Scientist: How does a small protein grip a β-sheet where leucines and tyrosines lie among charged side chains? That is the problem posed by this site on a DUF1579 domain-containing protein from Actinomycetes.

The target: MQDVPDPDGEDVTAFASDVRLSGSPDDDHAETWDRPFAEMPASLEGNWSSRWNAEGVEWQQGRGKLSVDGEQVYILFDWDDGTKHGLIEARWNGQDRLIGRYLNLSSPEITRPWVGLIVGAARIDGEHSGGRIDFRRIGAGNGRTR

The starting binder, a 70-residue miniprotein: QDAEEFDEEDAEYPWGPNNKMLKKFRKFVKKARKFLAAFQKAAAEKAAKGEDAGDLSLDDLFELFLKYMQ

This is the structural model for those sequences.
């Protein structure tokens, strides 16, 4: 059983109408949305859940922590019950992309490209050549208590 | 938008092999190796006290990680 709070509904709704579920039109996340330049990418800092897959590898789930230094974004994430770790170093492109690379800490000599799409303050959809590495803020949509 | 520019002319650019990207990858790798060594040292110190390396919280690991990445 995961400790990460479940968002109501299924993951597929994240693309369609997630904003409507938060009720008051994004007052909580609207402040994040209202200041993309001054608050981005810094508003991404914090705690995230992570998931990744690859060709022939089912979804792996874990946690993530994200920090920002200027336009640089650093993410540490884990999986396999916290026993394995991945690192991401990326740069915000000034709009909705994080462009960078990831590595698996068990093979730190090998980095691979990673590009994240910032879908909202609580969601980053990332791609690598073999699949996905995604992040969802804990308590997606609200992010407050979960 | 810079990502579109790179799409059109540098289809392999953030991913493609070139000297600038190789230098950036090497720097990232060097930092990651230092972080790994520090992580392994912290885990060994816990093991010497009879504690499990899994007792390192993600918060503690992240602070350590940032020390070597920033």
């Amino acid at each position: 059983m995961q400790d990460v709070p479940d968002p109501d509904g299924e993951d597929v709704t994240a693309f369609a109408s997630d904003v409507r579920l938060s009720g008051s039109p994004d007052d909580d996340h609207a402040e994040t949305w209202d200041r993309p330049f001054a608050e981005m990418p810094a508003s991404l800092e914090g705690n995230w859940s992570s998931r990744w897959n690859a060709e022939g590898v089912e979804w792996q789930q874990g946690r993530g922590k994200l920090s920002v230094d200027g336009e640089q974004v650093y993410i540490l994430f884990d999986w396999d019950d916290g026993t394995k770790h991945g690192l991401i170093e990326a740069r915000w492109n000034g709009q909705d992309r994080l462009i960078g690379r990831y590595l698996n800490l068990s093979s730190p000599e090998i980095t691979r490209p990673w590009v994240g799409l910032i879908v909202g303050a609580a969601r980053i959809d990332g791609e690598h050549s073999g699949g996905r590495i995604d992040f969802r803020r804990i308590g997606a949509g609200n992010g407050r208590t979960r | 938008q810079d990502a579109e520019e790179f799409d059109e002319e540098d289809a392999e650019y953030p991913w493609g092999p070139n000297n600038k990207m190789l230098k950036k990858f090497r720097k990232f790798v060097k930092k990651a190796r230092k972080f790994l060594a520090a992580f392994q040292k912290a885990a060994a110190e816990k093991a010497a006290k009879g504690e499990d390396a899994g007792d390192l919280s993600l918060d503690d690991l992240f602070e350590l990680f940032l020390k070597y990445m920033q």

Colleague: It lays its second and third helices across the sheet. Every structure and outcome here is computed, and none is measured.

Scientist: The starting binder is our template, and changes are always to the binder. One candidate has histidine in place of Arg33, tryptophan in place of Leu58 and leucine in place of Phe62. Arg33 forms a salt bridge with target Glu109, while the other two share target Lys65 and Leu76. Does it outperform the template?

Colleague: No, it is predicted to underperform badly. The salt bridge disappears, Trp58 reaches target Phe77 and Asp78, and Leu62 retains only Lys65. Lost charge pairing and thinner packing could both contribute.

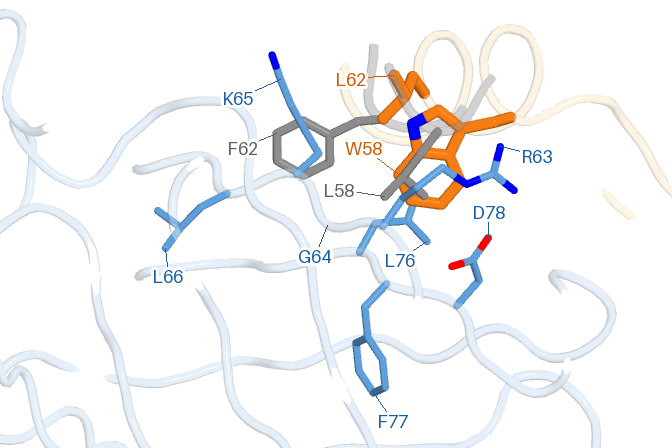
Tryptophan in place of Leu58 and leucine in place of Phe62 near target Lys65 and Leu76, with old side chains gray, new ones orange and target residues blue. Throughout, dashed lines are the polar contacts of just the one model drawn; the description keeps to bonds found in a majority of the models.

Scientist: Do tyrosine in place of Leu36 and aspartate in place of Leu58 improve affinity? Leu36 touches target Leu105 and Pro108; Leu58 touches Arg63, Lys65 and Leu76.

Colleague: No, predicted affinity drops sharply, and no reliable binding arrangement emerges. Despite the positive charges nearby, aspartate may be costly to bury against Leu76, though the tyrosine could also be responsible.

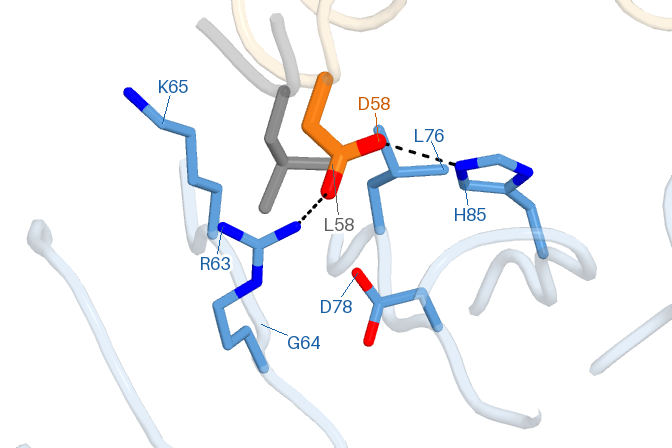
Aspartate in place of Leu58, near target Arg63, Lys65 and Leu76.

Scientist: Is arginine in place of both Lys27 and Val29 an improvement? In the second helix, Lys27 has no lasting partner and Val29 touches target Glu109.

Colleague: Yes, a predicted improvement, and this becomes the template. Arg29 touches target Glu109 and Thr111, while Arg27 stays free. A long, positive side chain plausibly suits that acidic loop, but the binder also shifts, and neither change is tested alone.

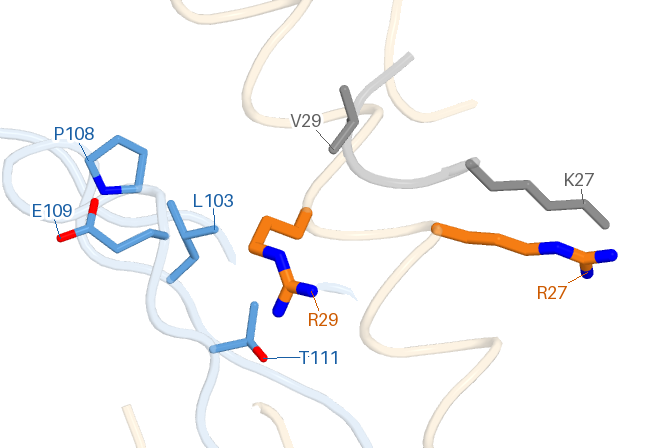
Arginine in place of Lys27 and Val29, with target Glu109 and Thr111.

Scientist: Take arginine in place of Lys24, glutamine in place of Phe35 and phenylalanine in place of Leu61. Lys24 lies against target Arg101, Phe35 against Leu87 and Leu105, and Leu61 against His85. Do these reduce affinity?

Colleague: Yes, predicted affinity falls steeply, with no dependable placement of the binder. Polar glutamine would cover those leucines poorly, although crowding from the larger replacements is also possible.

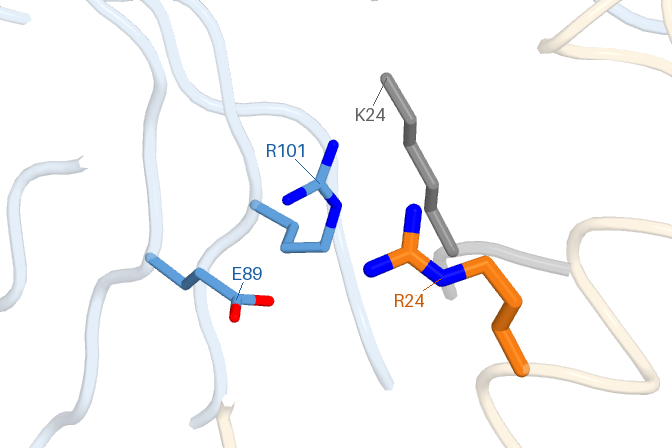
Arginine in place of Lys24, near target Glu89 and Arg101.

Scientist: Do serine in place of Gln1, tyrosine in place of Phe6 and threonine in place of Asn18 enhance binding? None of the originals holds onto the target.

Colleague: No, predicted binding is essentially unaltered. The binder moves somewhat, but the replacements find no lasting partners either.

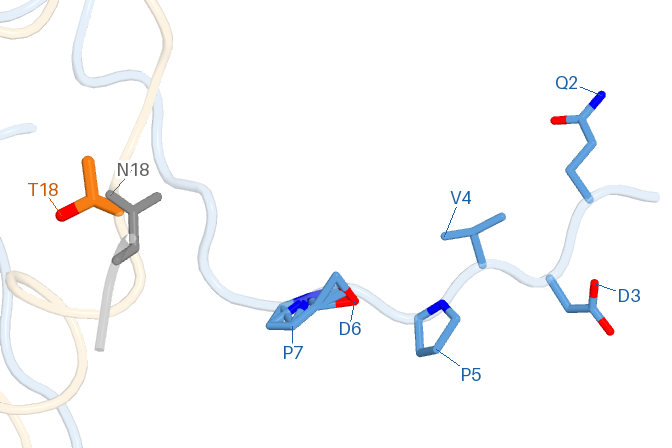
Threonine in place of Asn18, with target residues Gln2 through Pro7.

Scientist: What about leucine in place of Ala3, which is off the interface, and phenylalanine in place of Leu58, which lies over target Arg63, Gly64, Lys65 and Leu76? Does that outperform the template?

Colleague: No, they are predicted to perform alike, so the template stays. Leu3 is unengaged, while Phe58 keeps the old partners and adds target Phe77 and Asp78. Apparently a ring fits here, but extra contact need not help.

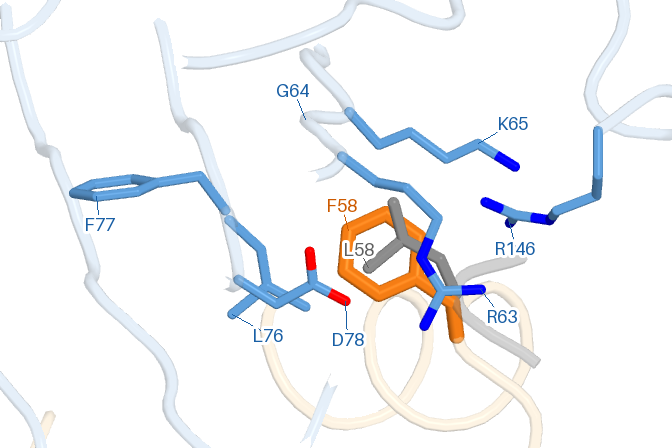
Phenylalanine in place of Leu58, among target Arg63, Lys65, Leu76, Phe77 and Asp78.

Scientist: Does tyrosine in place of both Pro17 and Lys31 improve affinity? Pro17 sits in a loop without a partner; Lys31 forms a salt bridge with target Glu89.

Colleague: No, modelled affinity drops greatly, and the binder sits differently. Tyr17 meets target Ile99 and Gly100, but Tyr31 holds nothing. Losing the charge pair may matter, as may freeing a loop that proline restrained.

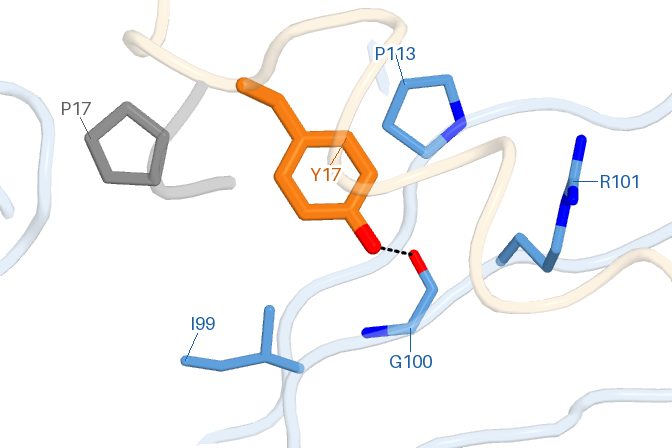
Tyrosine in place of Pro17, near target Ile99 and Gly100.

Scientist: Consider methionine in place of Glu4, glycine in place of Asn18 and methionine in place of Phe62. Only Phe62 engages the target, at Lys65, Leu66, Ser67 and Leu76. An improvement?

Colleague: No, a large predicted step backward. Met62 trades target Leu66 for Ile75, the other replacements stay free, and binder Lys24 leaves target Arg101. A flexible chain may cover this strand less well than a flat ring.

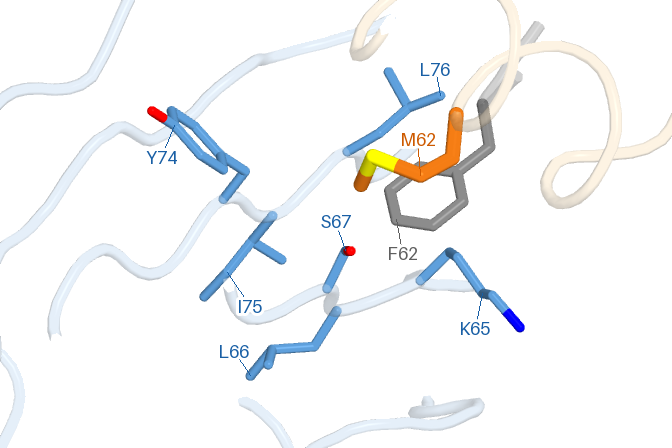
Methionine in place of Phe62, near target Lys65, Leu66, Ser67, Ile75 and Leu76.

Scientist: Suppose methionine in place of Phe62 comes instead with glutamate in place of Asp2 and valine in place of Pro14, both off the interface. Does that reduce affinity?

Colleague: Yes, heavily, in the prediction. Met62 makes the same trade, and binder Lys31 loses its salt bridge to target Glu89. Leucine and methionine at 62 both accompany large losses, which suggests the ring matters, though neither appears alone.

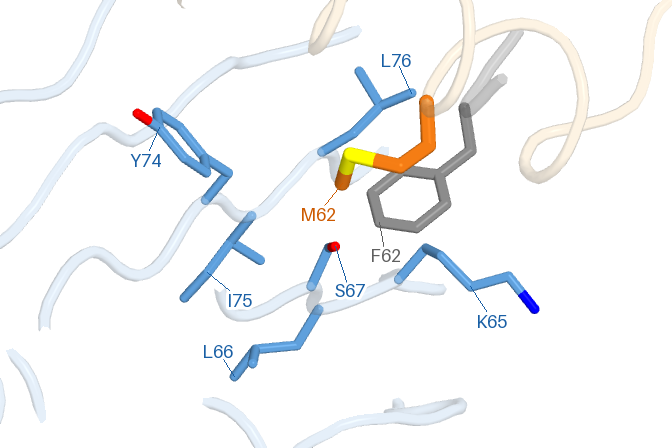
Methionine in place of Phe62, beside target Lys65, Ser67 and Leu76.

Scientist: Do asparagine in place of Phe25, proline in place of Ala53 and isoleucine in place of Leu66 enhance binding? Phe25 touches target Arg101, Thr111, Arg112 and Pro113. Ala53 is a free loop residue, and binder Leu66 touches target Ser67 and Tyr74.

Colleague: Yes, predicted binding is enhanced, and this is the new template. Asn25 hydrogen-bonds to target Arg101 and still touches Thr111. Pro53 stays free, and Ile66 keeps only Ser67. As the binder resettles, its Arg29 hydrogen-bonds to target Thr111, and its Lys24 escapes close like-charge encounters with target Arg91 and Arg101. An amide may suit this polar patch better than a ring, but the credit cannot be divided.

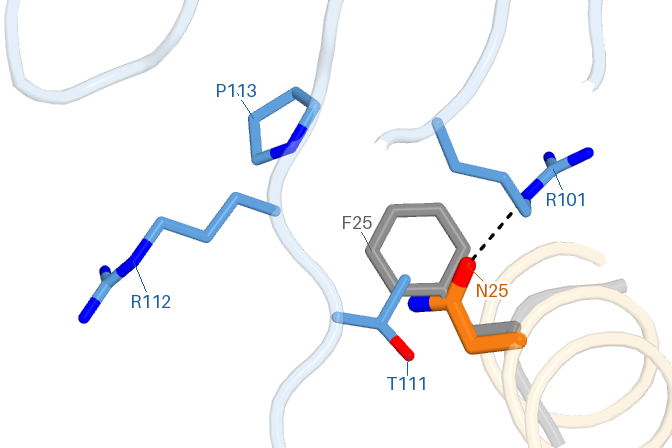
Asparagine in place of Phe25, with target Arg101, Thr111, Arg112 and Pro113.

Scientist: With aspartate in place of Glu4 and proline in place of Asn19, neither a contact position, does the candidate outperform the template?

Colleague: No, they are expected to perform alike. Neither replacement engages the target. Position 19 lies at the start of the second helix, where proline is often tolerated.

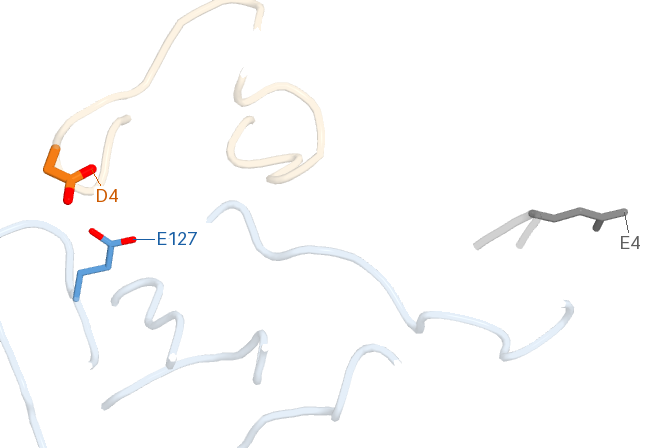
Aspartate in place of Glu4, with target Glu127.

Scientist: Do glycine in place of Leu36 and tyrosine in place of Phe65 improve affinity? Leu36 touches target Leu105, and Phe65 rests on target Tyr74, Ile75, Leu76 and Leu87.

Colleague: No, predicted affinity plunges, and no trustworthy complex forms. Glycine removes a side chain and can loosen a helix, while tyrosine brings a hydroxyl to a greasy patch. Either could explain it.

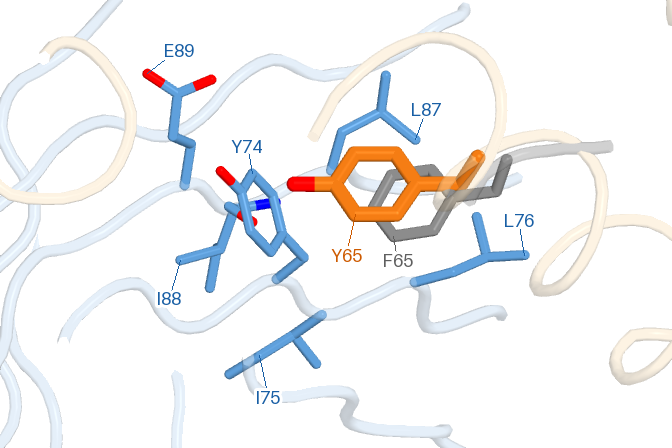
Tyrosine in place of Phe65, near target Tyr74, Ile75, Leu76 and Leu87.

Scientist: Are leucine in place of Ala3 and aspartate in place of Glu4 an improvement? Both positions are in the first helix, without target partners.

Colleague: No, the predictions are roughly equal. Neither the larger hydrophobe nor the shorter acid gains a contact.

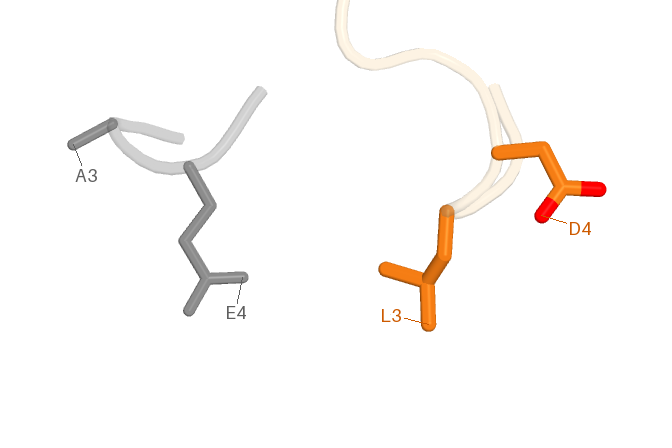
Leucine in place of Ala3 and aspartate in place of Glu4, with no target residue close enough to draw.

Scientist: Does leucine in place of Ala3 reduce affinity when paired with glutamate in place of Asp10, an unengaged loop residue?

Colleague: No, computed affinity stays about as it is. Both remain free, and the longer acid preserves the charge.

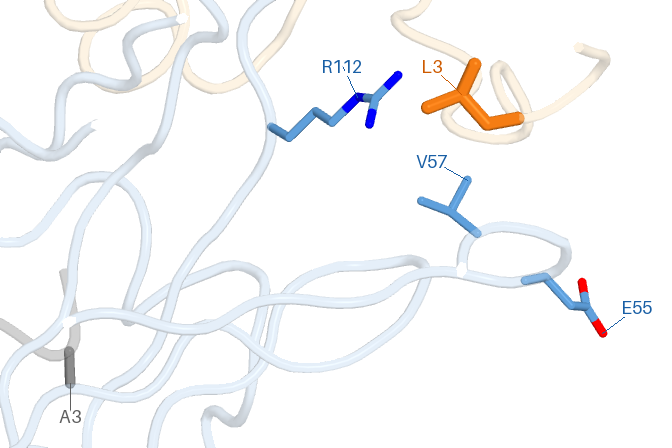
Leucine in place of Ala3, with target Glu55, Val57 and Arg112.

Scientist: Does leucine in place of Ala3 enhance binding alongside tyrosine in place of Phe6, also off the interface?

Colleague: No, modelled binding hardly changes. Neither settles against the target, so the added hydroxyl presumably pays no burial penalty.

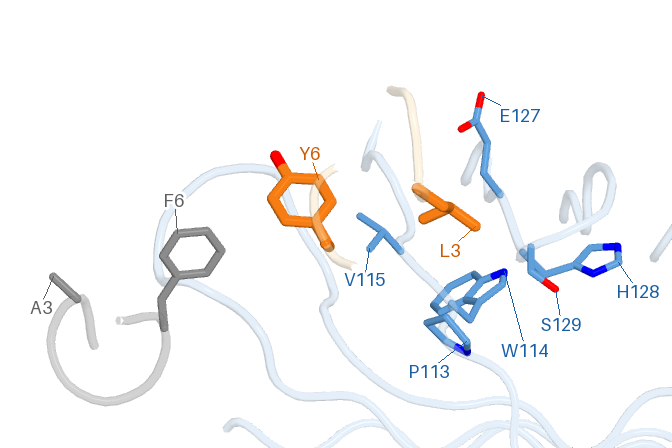
Leucine in place of Ala3 and tyrosine in place of Phe6, with target Trp114, Val115 and His128.

Scientist: Take leucine in place of Asp2, aspartate in place of Glu4 and alanine in place of Glu8, all unpartnered acids in the first helix. Does that outperform the template?

Colleague: No, they are predicted to perform alike. The binder shifts, but none of the replacements engages the target, so this helix's charge seems to matter little.

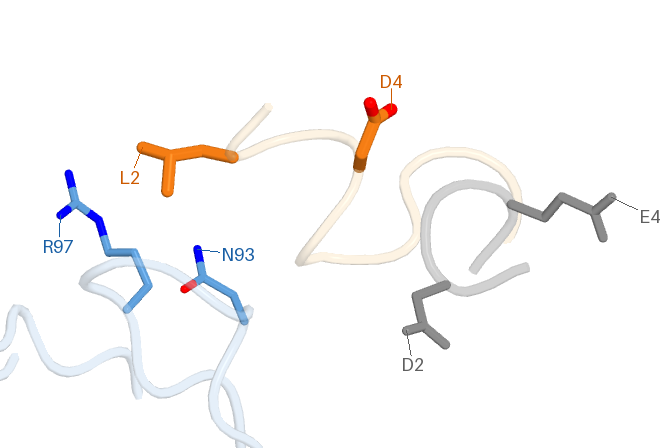
Leucine in place of Asp2 and aspartate in place of Glu4, with target Asn93 and Arg97.

Scientist: Which design comes out best overall?

Colleague: The current template, carrying Asn25, Arg27, Arg29, Pro53 and Ile66. It is predicted to bind better than the starting design, with a confidently modelled interface.

Its sequence: QDAEEFDEEDAEYPWGPNNKMLKKNRRFRKKARKFLAAFQKAAAEKAAKGEDPGDLSLDDLFELFIKYMQ

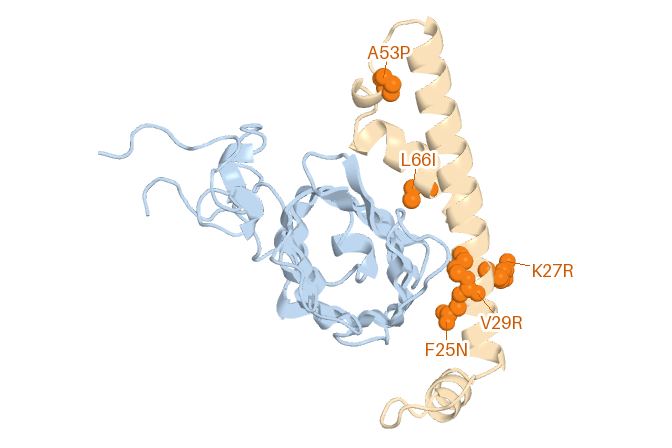
The whole final complex, with the target pale blue, the binder pale orange and side chains that differ from the start as orange spheres.

Scientist: So what does this target want from a binder?

Colleague: The predictions favor a hydrophobic centre with polar partners at its edge. Binder Phe28, never varied, covers target Leu87 and Leu103. Phe35 and Leu36 meet target Leu105, while Phe62 and Phe65 lie over Leu76 and the neighbouring strands. Binder position 58 accepts leucine or phenylalanine.

At the edge, the favored design offers Asn25 to target Arg101, Arg29 to Glu109 and Thr111, and Lys31 to Glu89. Changes to the first helix show no predicted gain. Although most evidence comes from combined changes, it argues against putting polar groups into the hydrophobic centre, replacing the ring at 62, swapping Leu36 for glycine or tyrosine, or giving up the positive charge at 31.